The target was a bacterial Mur ligase-like protein, possibly a single domain of it.

Target sequence (residues cited without a prefix): MIRRKLKEIEKMAKGFNLAEEYEEIYIEGISTDSRSIKKGQLFITLIGENFNGHNFLEKAIENGAIATLWAKSEPIPPLDFPIIARCRILQLA

Starting antibody Fv (heavy chain H: and light chain L:, each numbered sequentially): VH: QVQLVQSGAEVRKPGASVKVSCKASGDTFTDYVISWVRQAPGQGLEWMGSIRVDYGTAAYAQKFQGRVTITADESTSTAYMELSSLRSEDTAIYYCARRTIKRVSFDSWGKGTLVTVSS VL: DIQMTQSPSTLSASIGDRVTITCRASEGIQNVLAWYQQKPGKAPKLLIYKASTLQSGAPSRFSGSGSGTDFTLTISSLQPDDFATYYCQQLLYRPLTFGGGTKLEIK

Folding the sequences together gives this model.
């Protein structure tokens, strides 16, 4: 289980746009599947041939995600929620 | 600094709908989120949902999903909350409150709008 | 939903007293907690965010502490302006729940 501050995740992912007030929040694990999110996890969006993880943020939040790693090229979600933007799209393997 | 100006008090019968407005004025250079919080007479505060004014997509507390619609008009810097299928238990003061995307707290509040639901 | 339990629900105190109000979350919310003051007929006003950070313009006699599940608001020397109802709020998990409030009354 990964336990990291969001500030550290932003640095590791070469991300940006994390609001200052969220920097000291810890995530406790990561997930790319919105349906299996556990409380306290970071939701990482992936894109595949017939799948765009960015469409499932609301489900991830319902299941207990506390932050997301979000592709800059996707519309910024209009949510009251911690978002770390990244320039690169993360592909589904 | 921002001021939040809410529409006036409303009286409705059970089963009706009500729509309350919240206009932001002043220097609002930063993006902001408008939230709706209600308070029944003599009761505590209850978060209903929120919207980013510039994108127009809302998030809702599950309790209100299906009865509340929160919208925004960026050109007028105004958010709206519409509550349908009103019941007497919906009698409350409805506040709009703001945060910027930098902060995790509601740092500006409207004065509130009293909605009375009576037969 | 995260339940936020405040205690006491009502507190009587005299001017000059040190007052402590508590807030307990049903699950860990780290430090993502705010405190608000509400006077009769008025909207709530932010006092403390991130559990312990004083809002600009709030009196320095207010302080906040705690993390995880247990939080306190302290007024070091009660002033006449401080008689109000105080609410905590967690902002880590949706829905963004408030505590039930603590009414601070003059003794």
């Amino acid at each position: 289980m990964i336990r990291r501050k969001l500030k550290e995740i932003e640095k590791m992912a070469k991300g940006f746009n994390l609001a200052e007030e969220y920097e000291e929040i810890y995530i406790e694990g990561i997930s790319t599947d919105s349906r299996s999110i556990k409380k306290g996890q970071l939701f990482i969006t992936l894109i595949g041939e017939n799948f765009n993880g960015h469409n499932f943020l609301e489900k991830a939040i319902e299941n207990g995600a506390i932050a997301t790693l979000w592709a800059k090229s996707e519309p910024i979600p209009p949510l009251d929620f911690p978002i770390i933007a990244r320039c690169r799209i993360l592909q589904l393997a | 600094q921002v001021q939040l100006v809410q529409s006036g008090a409303e009286v409705r019968k059970p089963g009706a709908s009500v729509k309350v407005s919240c206009k932001a004025s002043g220097d609002t250079f930063t993006d902001y989120v408008i939230s709706w919080v209600r308070q029944a007479p003599g009761q505590g505060l209850e978060w209903m949902g929120s919207i980013r004014v510039d994108y127009g997509t809302a998030a809702y507390a599950q309790k209100f999903q299906g009865r509340v619609t929160i919208t925004a008009d960026e050109s007028t810097s105004t958010a709206y909350m519409e509550l349908s299928s009103l019941r007497s238990e919906d009698t409350a003061i409805y506040y709009c409150a703001r945060r910027t995307i930098k902060r995790v707290s509601f740092d500006s509040w409207g004065k509130g709008t009293l909605v009375t639901v009576s037969s | 939903d995260i339940q936020m339990t405040q205690s006491p629900s009502t507190l009587s105190a005299s001017i000059g007293d040190r007052v402590t109000i508590t807030c307990r979350a049903s699950e860990g919310i780290q430090n993502v907690l705010a405190w608000y003051q509400q006077k009769p007929g008025k909207a709530p006003k932010l006092l403390i965010y991130k559990a312990s950070t004083l809002q600009s313009g709030a009196p320095s006699r207010f302080s906040g502490s705690g993390s995880g599940t247990d939080f306190t608001l302290t007024i070091s020397s009660l002033q006449p302006d401080d008689f109000a109802t105080y609410y905590c709020q967690q902002l880590l998990y949706r829905p963004l729940t408030f505590g039930g409030g603590t009414k601070l009354e003059i003794k």

All structures and outcomes here came from computed predictions, not from measurements.

## Design 1

The changes were H:T57S, H:R103T, L:Q30D and L:L96S. H:T57 had rested on the target's P78, H:R103 had formed a salt bridge with E21, and L:L96 had grazed D80. L:Q30 had lain against I25 and Y26, hydrogen-bonding to the Y26 backbone.

The set was predicted to make the binder less potent than the starting design, which remained the working design. No reliable pose emerged. Removing a positive charge and adding a negative one may have suited this acidic surface poorly, but no single change could be blamed.

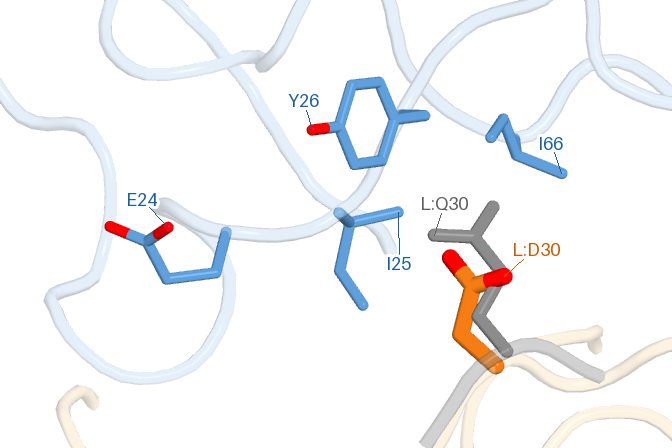
L:Q30D beside the target's E24, I25, Y26 and I66, with the old side chain gray, the new one orange and target residues blue. Each close-up shows one of several predicted models, with close polar atoms joined by dashes; the discussion ignores those that don't recur across predictions.

## Design 2

H:R99L and H:V104S both altered CDR-H3. H:R99 had paired with D80 and hydrogen-bonded to Y22, while H:V104 had packed against E21 and Y22 and bonded to E21 through its backbone.

In the prediction, this variant seemed to bind less strongly than the working design, and it was dropped. Its placement was uncertain. Leucine cannot balance the charge of D80, and serine offers Y22 little nonpolar surface, so either could have contributed.

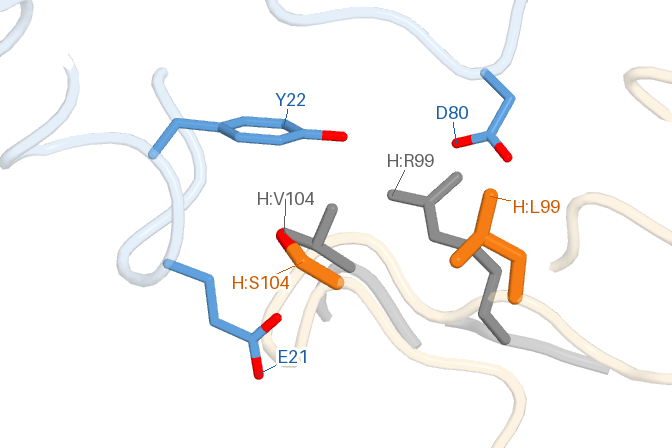
H:R99L and H:V104S near E21, Y22 and D80, with the variant laid onto the earlier design's pose.

## Design 3

H:R99Q and H:V104F revisited the positions facing D80, E21 and Y22, together with L:E27G and L:R94P. L:E27 had formed a salt bridge with K39, and L:R94 had formed one with E58 while touching I61.

Binding was computed to be weaker than for the working design, which stayed in place. The variant could not be positioned with confidence. Losing the charged partners of D80, K39 and E58 together was a plausible cause.

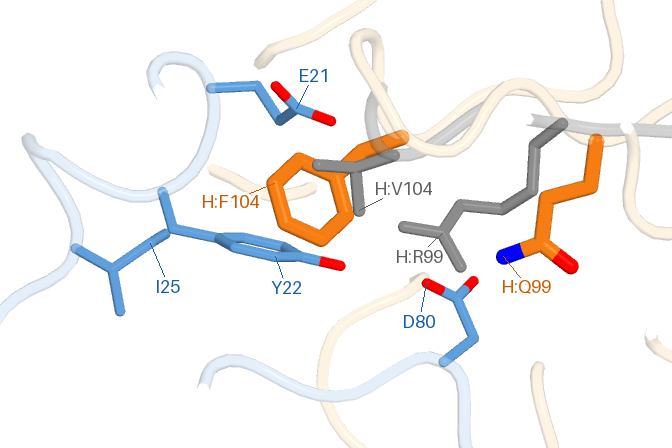
H:V104F and H:R99Q with E21, Y22, I25 and D80.

## Design 4

H:V104A shortened the side chain against E21 and Y22. L:Y93W enlarged the CDR-L3 ring that lay on the loop residues K39 and I66.

With these changes, engagement was predicted to be enhanced, and this became the working design. Both new residues kept their predecessors' contacts, but the pose shifted. H:V33 moved from D80 to P78 and L79, H:S50 gained a hydrogen bond to D80, and H:R99 lost its bond to Y22. Alanine may have let CDR-H3 settle differently, or tryptophan may have covered I66 better; their contributions were not separated.

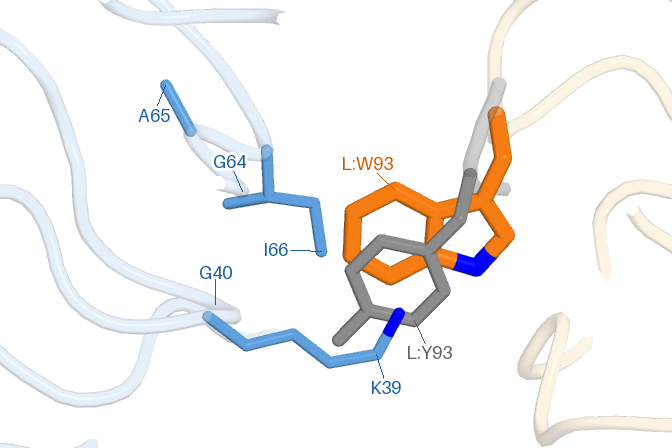
L:Y93W with K39, G40, G64, A65 and I66.

## Design 5

L:E27L replaced the salt-bridge partner of K39. L:R94E reversed the charge of a residue that paired with E58 and now also touched D80.

Predicted binding came out far weaker than for the working design, and neither change was kept. There was no dependable pose. A glutamate between E58 and D80 would probably be repelled, and leucine could not replace the ionic link to K39.

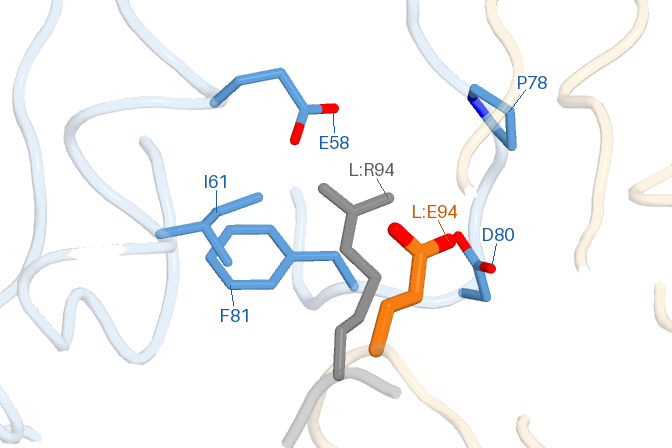
L:R94E among E58, I61, P78, D80 and F81, with the variant laid onto the earlier design's pose.

## Design 6

H:S105P replaced a CDR-H3 serine that hydrogen-bonded to E21 through both backbone and side chain.

Modelled binding held about level, and the working design kept serine. Proline, which cannot donate hydrogen bonds, simply packed against E21. H:R103 gained a salt bridge with E20, while contacts with P78 and L79 were lost. The new charge pair may have offset the losses.

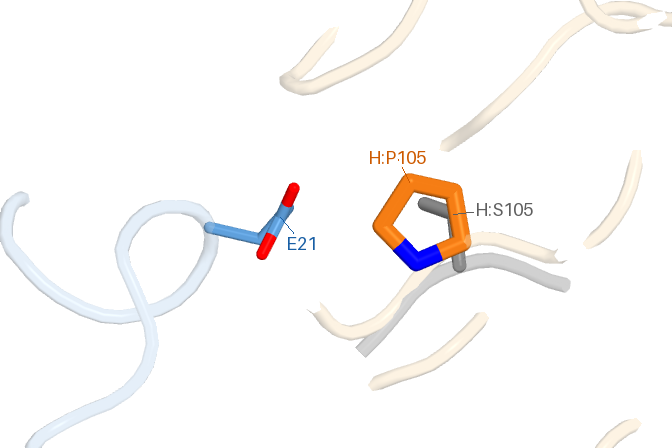
H:S105P beside E21.

## Design 7

L:L92W stood alone, at a CDR-L3 leucine that packed against I25 and I66.

It was predicted to leave the binder far less potent than the working design, so leucine stayed. No credible pose was found. The two isoleucines probably left room for a medium aliphatic side chain but not for a rigid double ring.

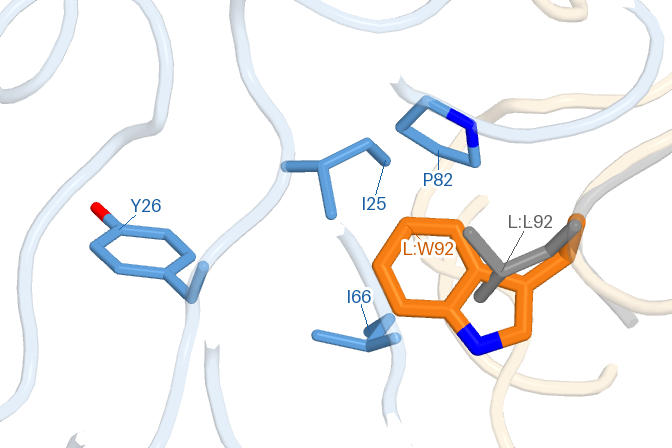
L:L92W near I25, Y26, I66 and P82, with the variant laid onto the earlier design's pose.

## Design 8

L:L96R replaced a CDR-L3 leucine that rested against D80.

The variant seemed, by prediction, to bind more strongly, and it became the working design. Arginine kept the packing, formed a salt bridge with D80 and hydrogen-bonded to Y22. Elsewhere H:R103 gained contacts with E20 and E21, while H:V33 and H:R52 left P78. The gain belonged to this lone change, most likely because a carboxylate that had faced a nonpolar side chain received a complementary charge.

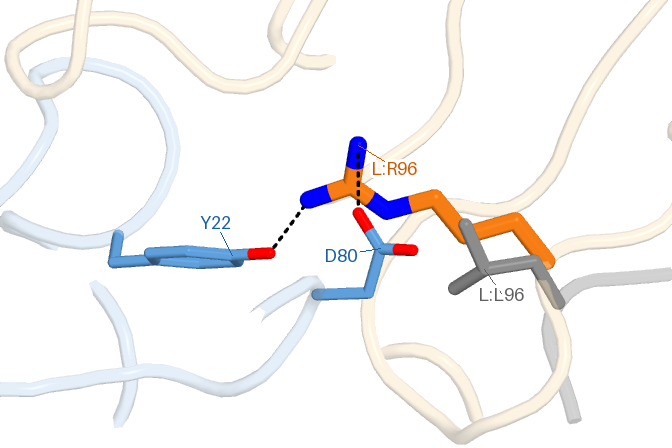
L:L96R with Y22 and D80.

## Design 9

L:Q30Y was combined with L:L91R. L:Q30 had touched I25 and bonded to the backbone of the strand residue Y26, and L:L91 had made a backbone hydrogen bond to Y22.

Computed binding was weaker than for the working design, and both were discarded. Yet the hydrogen bonds survived, L:Y30 packed on I25, Y26 and I66, and L:R91 formed a salt bridge with E21. The contacts did not explain the decline.

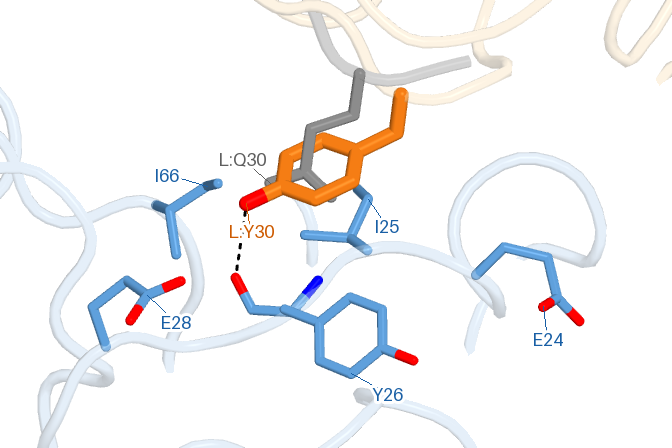
L:Q30Y with E24, I25, Y26, E28 and I66.

## Design 10

H:S50D altered a CDR-H2 serine that now only skimmed L79 and D80. L:Y49F removed the hydroxyl of a framework tyrosine that hydrogen-bonded to E20 and packed against E20 and E21.

Engagement was predicted to be severely impaired, and the working design stood. H:D50 put a negative charge close to D80, and L:F49 made no stable contact. H:K102 lost its backbone bond to E20, and H:R99 replaced H:R103 as a salt-bridge partner of E21. Repulsion at D80 and a looser hold on the E20 helix probably both mattered.

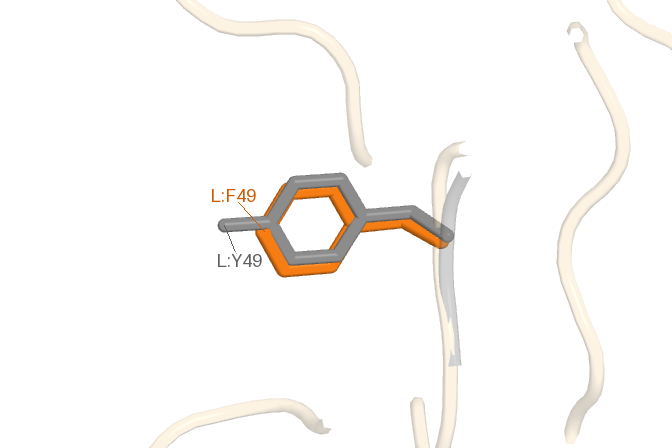
L:Y49F, with the old binder laid onto the new pose and no target residue near enough to draw.

## Design 11

The changes were H:V33I, H:R52S, L:K50V and L:L91Y. H:V33 and H:R52 had both leaned on L79. L:K50 had packed against E20 and E21 and paired with E20, while L:L91 had bonded to Y22 through its backbone.

Predicted binding came out stronger, and the whole set entered the working design. L:Y91 kept the backbone bond, packed against E21 and Y22, and hydrogen-bonded to E21. L:V50 touched only E21, H:I33 brushed L79, and H:S52 made no lasting contact. The tyrosine's fit against the helix may have outweighed the lost salt bridge, though it was never tested alone.

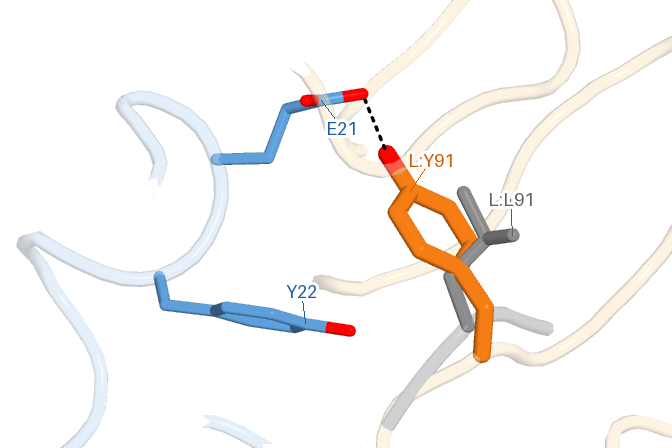
L:L91Y with E21 and Y22.

## Design 12

H:S50Y replaced a serine that by now hydrogen-bonded to D80. H:A104F enlarged the residue that touched Y22 and bonded to E21 through its backbone.

Modelled binding worsened sharply, and neither change was carried forward. H:Y50 packed on L79 and D80 and bonded to the D80 backbone, while H:F104 reached A19, Y22, D80 and F81. However, H:R103 lost its salt bridge with E21, and contacts with N17 and P75 disappeared. The two rings may have crowded the area around D80 and displaced their neighbors.

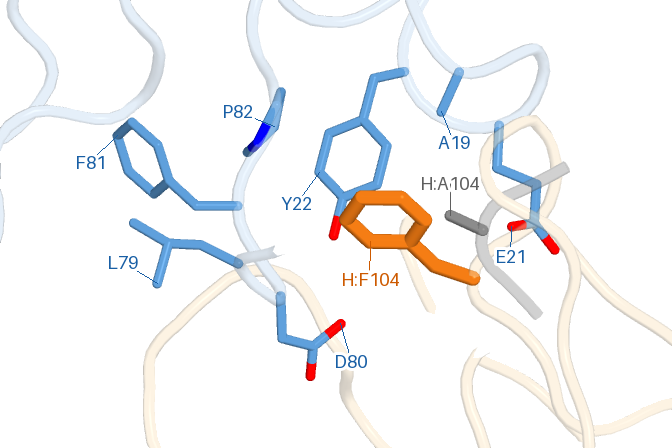
H:A104F among A19, E21, Y22, L79, D80, F81 and P82.

## Design 13

H:I51Y and H:S52T altered CDR-H2 residues with no consistent target contact. Alongside them, H:I101R replaced a residue resting on N17, and H:R103L one that touched E20 and paired with E21.

The set was predicted to make the binder much less potent than the working design and was left behind. H:Y51 stayed out of contact and H:T52 met P78, but H:R101 and H:L103 only grazed the target, and H:S50 lost its bond to D80. Losing the positive charge beside E21 was a likely contributor, as in design 1.

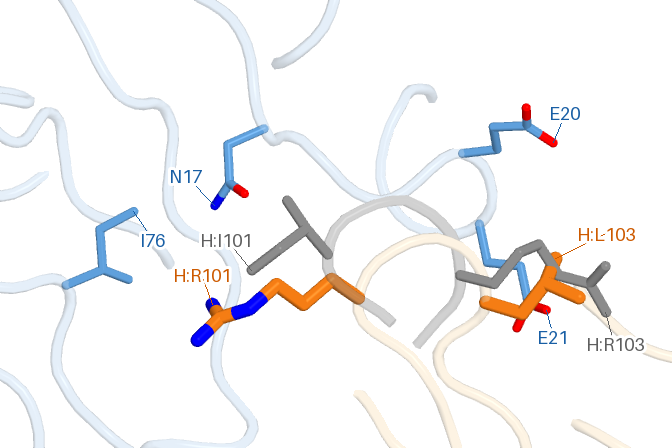
H:R103L and H:I101R with N17, E20, E21 and I76.

## Design 14

L:N31S altered a residue that brushed E21. L:R94K kept the charge at a position that paired with E58 and touched I61.

The variant appeared in the model to bind about as strongly as the working design, which was retained. L:S31 made no persistent contact. L:K94 turned to D80, forming a salt bridge and bonding to its backbone, and also packed on F81; H:S50 lost its bond to D80. Unlike proline or glutamate, lysine could apparently trade one acidic partner for another.

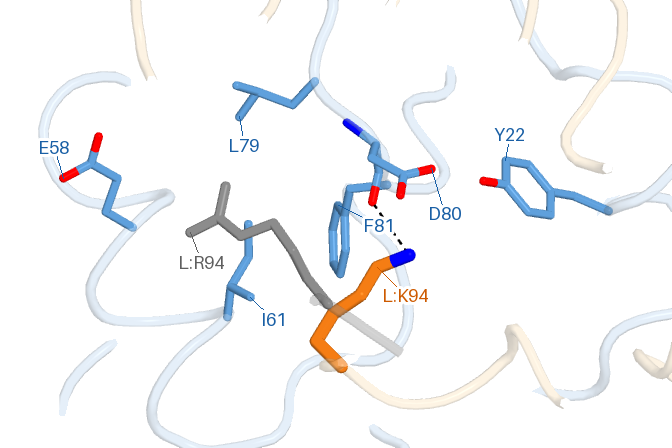
L:R94K with Y22, E58, I61, L79, D80 and F81.

## Design 15

H:S50E and H:R99Y each replaced a partner of D80, the serine having made a hydrogen bond and the arginine a salt bridge.

Binding was computed to be far weaker than for the working design, and both were rejected. No trustworthy pose resulted. D80 would have lost a positive neighbor and gained a negative one, echoing the earlier results with H:R99L, H:R99Q and H:S50D.

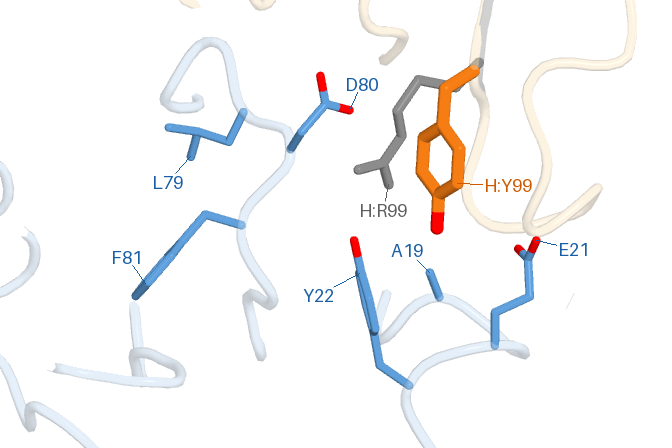
H:R99Y near A19, E21, Y22, L79, D80 and F81, with the variant laid onto the earlier design's pose.

## Design 16

L:Q30D was tried by itself. The glutamine had packed against I25 and Y26 and hydrogen-bonded to the Y26 backbone.

Engagement was predicted to be greatly impaired, so the working design kept glutamine. Aspartate touched only I25, and L:R94 lost contact with I61. The shorter, charged side chain probably could not reach or bond to the strand edge. This change may therefore have contributed to the result of design 1.

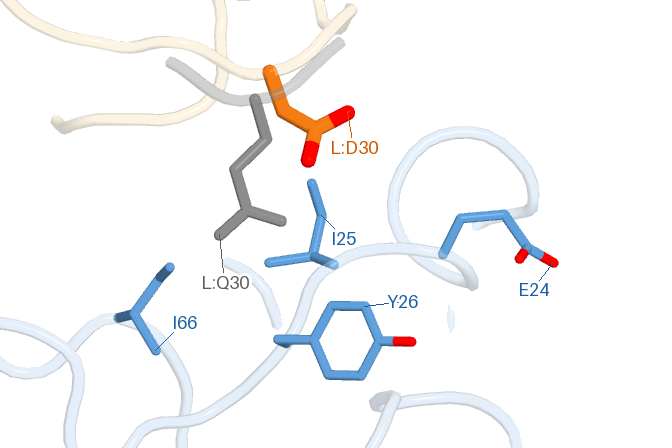
L:Q30D with E24, I25, Y26 and I66.

## The final design and the target's preferences

Design 11 was the best overall, with a confidently modelled interface and far stronger predicted binding than the start. It carried H:V33I, H:R52S, H:V104A, L:K50V, L:L91Y, L:Y93W and L:L96R.

Final sequence: VH: QVQLVQSGAEVRKPGASVKVSCKASGDTFTDYIISWVRQAPGQGLEWMGSISVDYGTAAYAQKFQGRVTITADESTSTAYMELSSLRSEDTAIYYCARRTIKRASFDSWGKGTLVTVSS VL: DIQMTQSPSTLSASIGDRVTITCRASEGIQNVLAWYQQKPGKAPKLLIYVASTLQSGAPSRFSGSGSGTDFTLTISSLQPDDFATYYCQQYLWRPRTFGGGTKLEIK

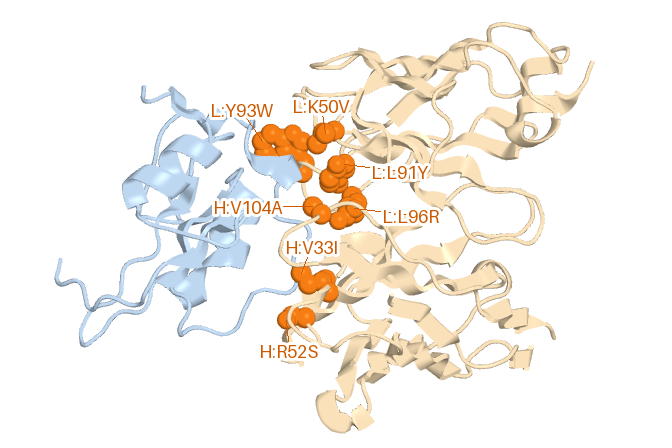
The whole final complex, with the target pale blue, the binder pale orange and side chains that differ from the start as orange spheres.

The predictions favored positive charges and hydrogen-bond donors around the target's D80: arginines at H:99 and L:96, supported by H:S50 and H:W47. L:L96R was the only gain traced to a single change. At the helix bearing E20, E21 and Y22, they favored H:R103, backbone bonds from CDR-H3, a small alanine at H:104, and tyrosines at L:49 and L:91, although this evidence came from combined changes.

The patch formed by I25, Y26 and I66 was best served by glutamine at L:30 and leucine at L:92, with L:W93 lying over K39 and I66. L:E27 paired with K39, and L:94 suited either arginine or lysine.

The predictions argued against acidic residues at H:50, L:30 and L:94, against removing the arginines at H:99 and H:103, and against bulky rings at L:92 and probably H:50 and H:104. Extra contacts alone did not ensure stronger predicted binding.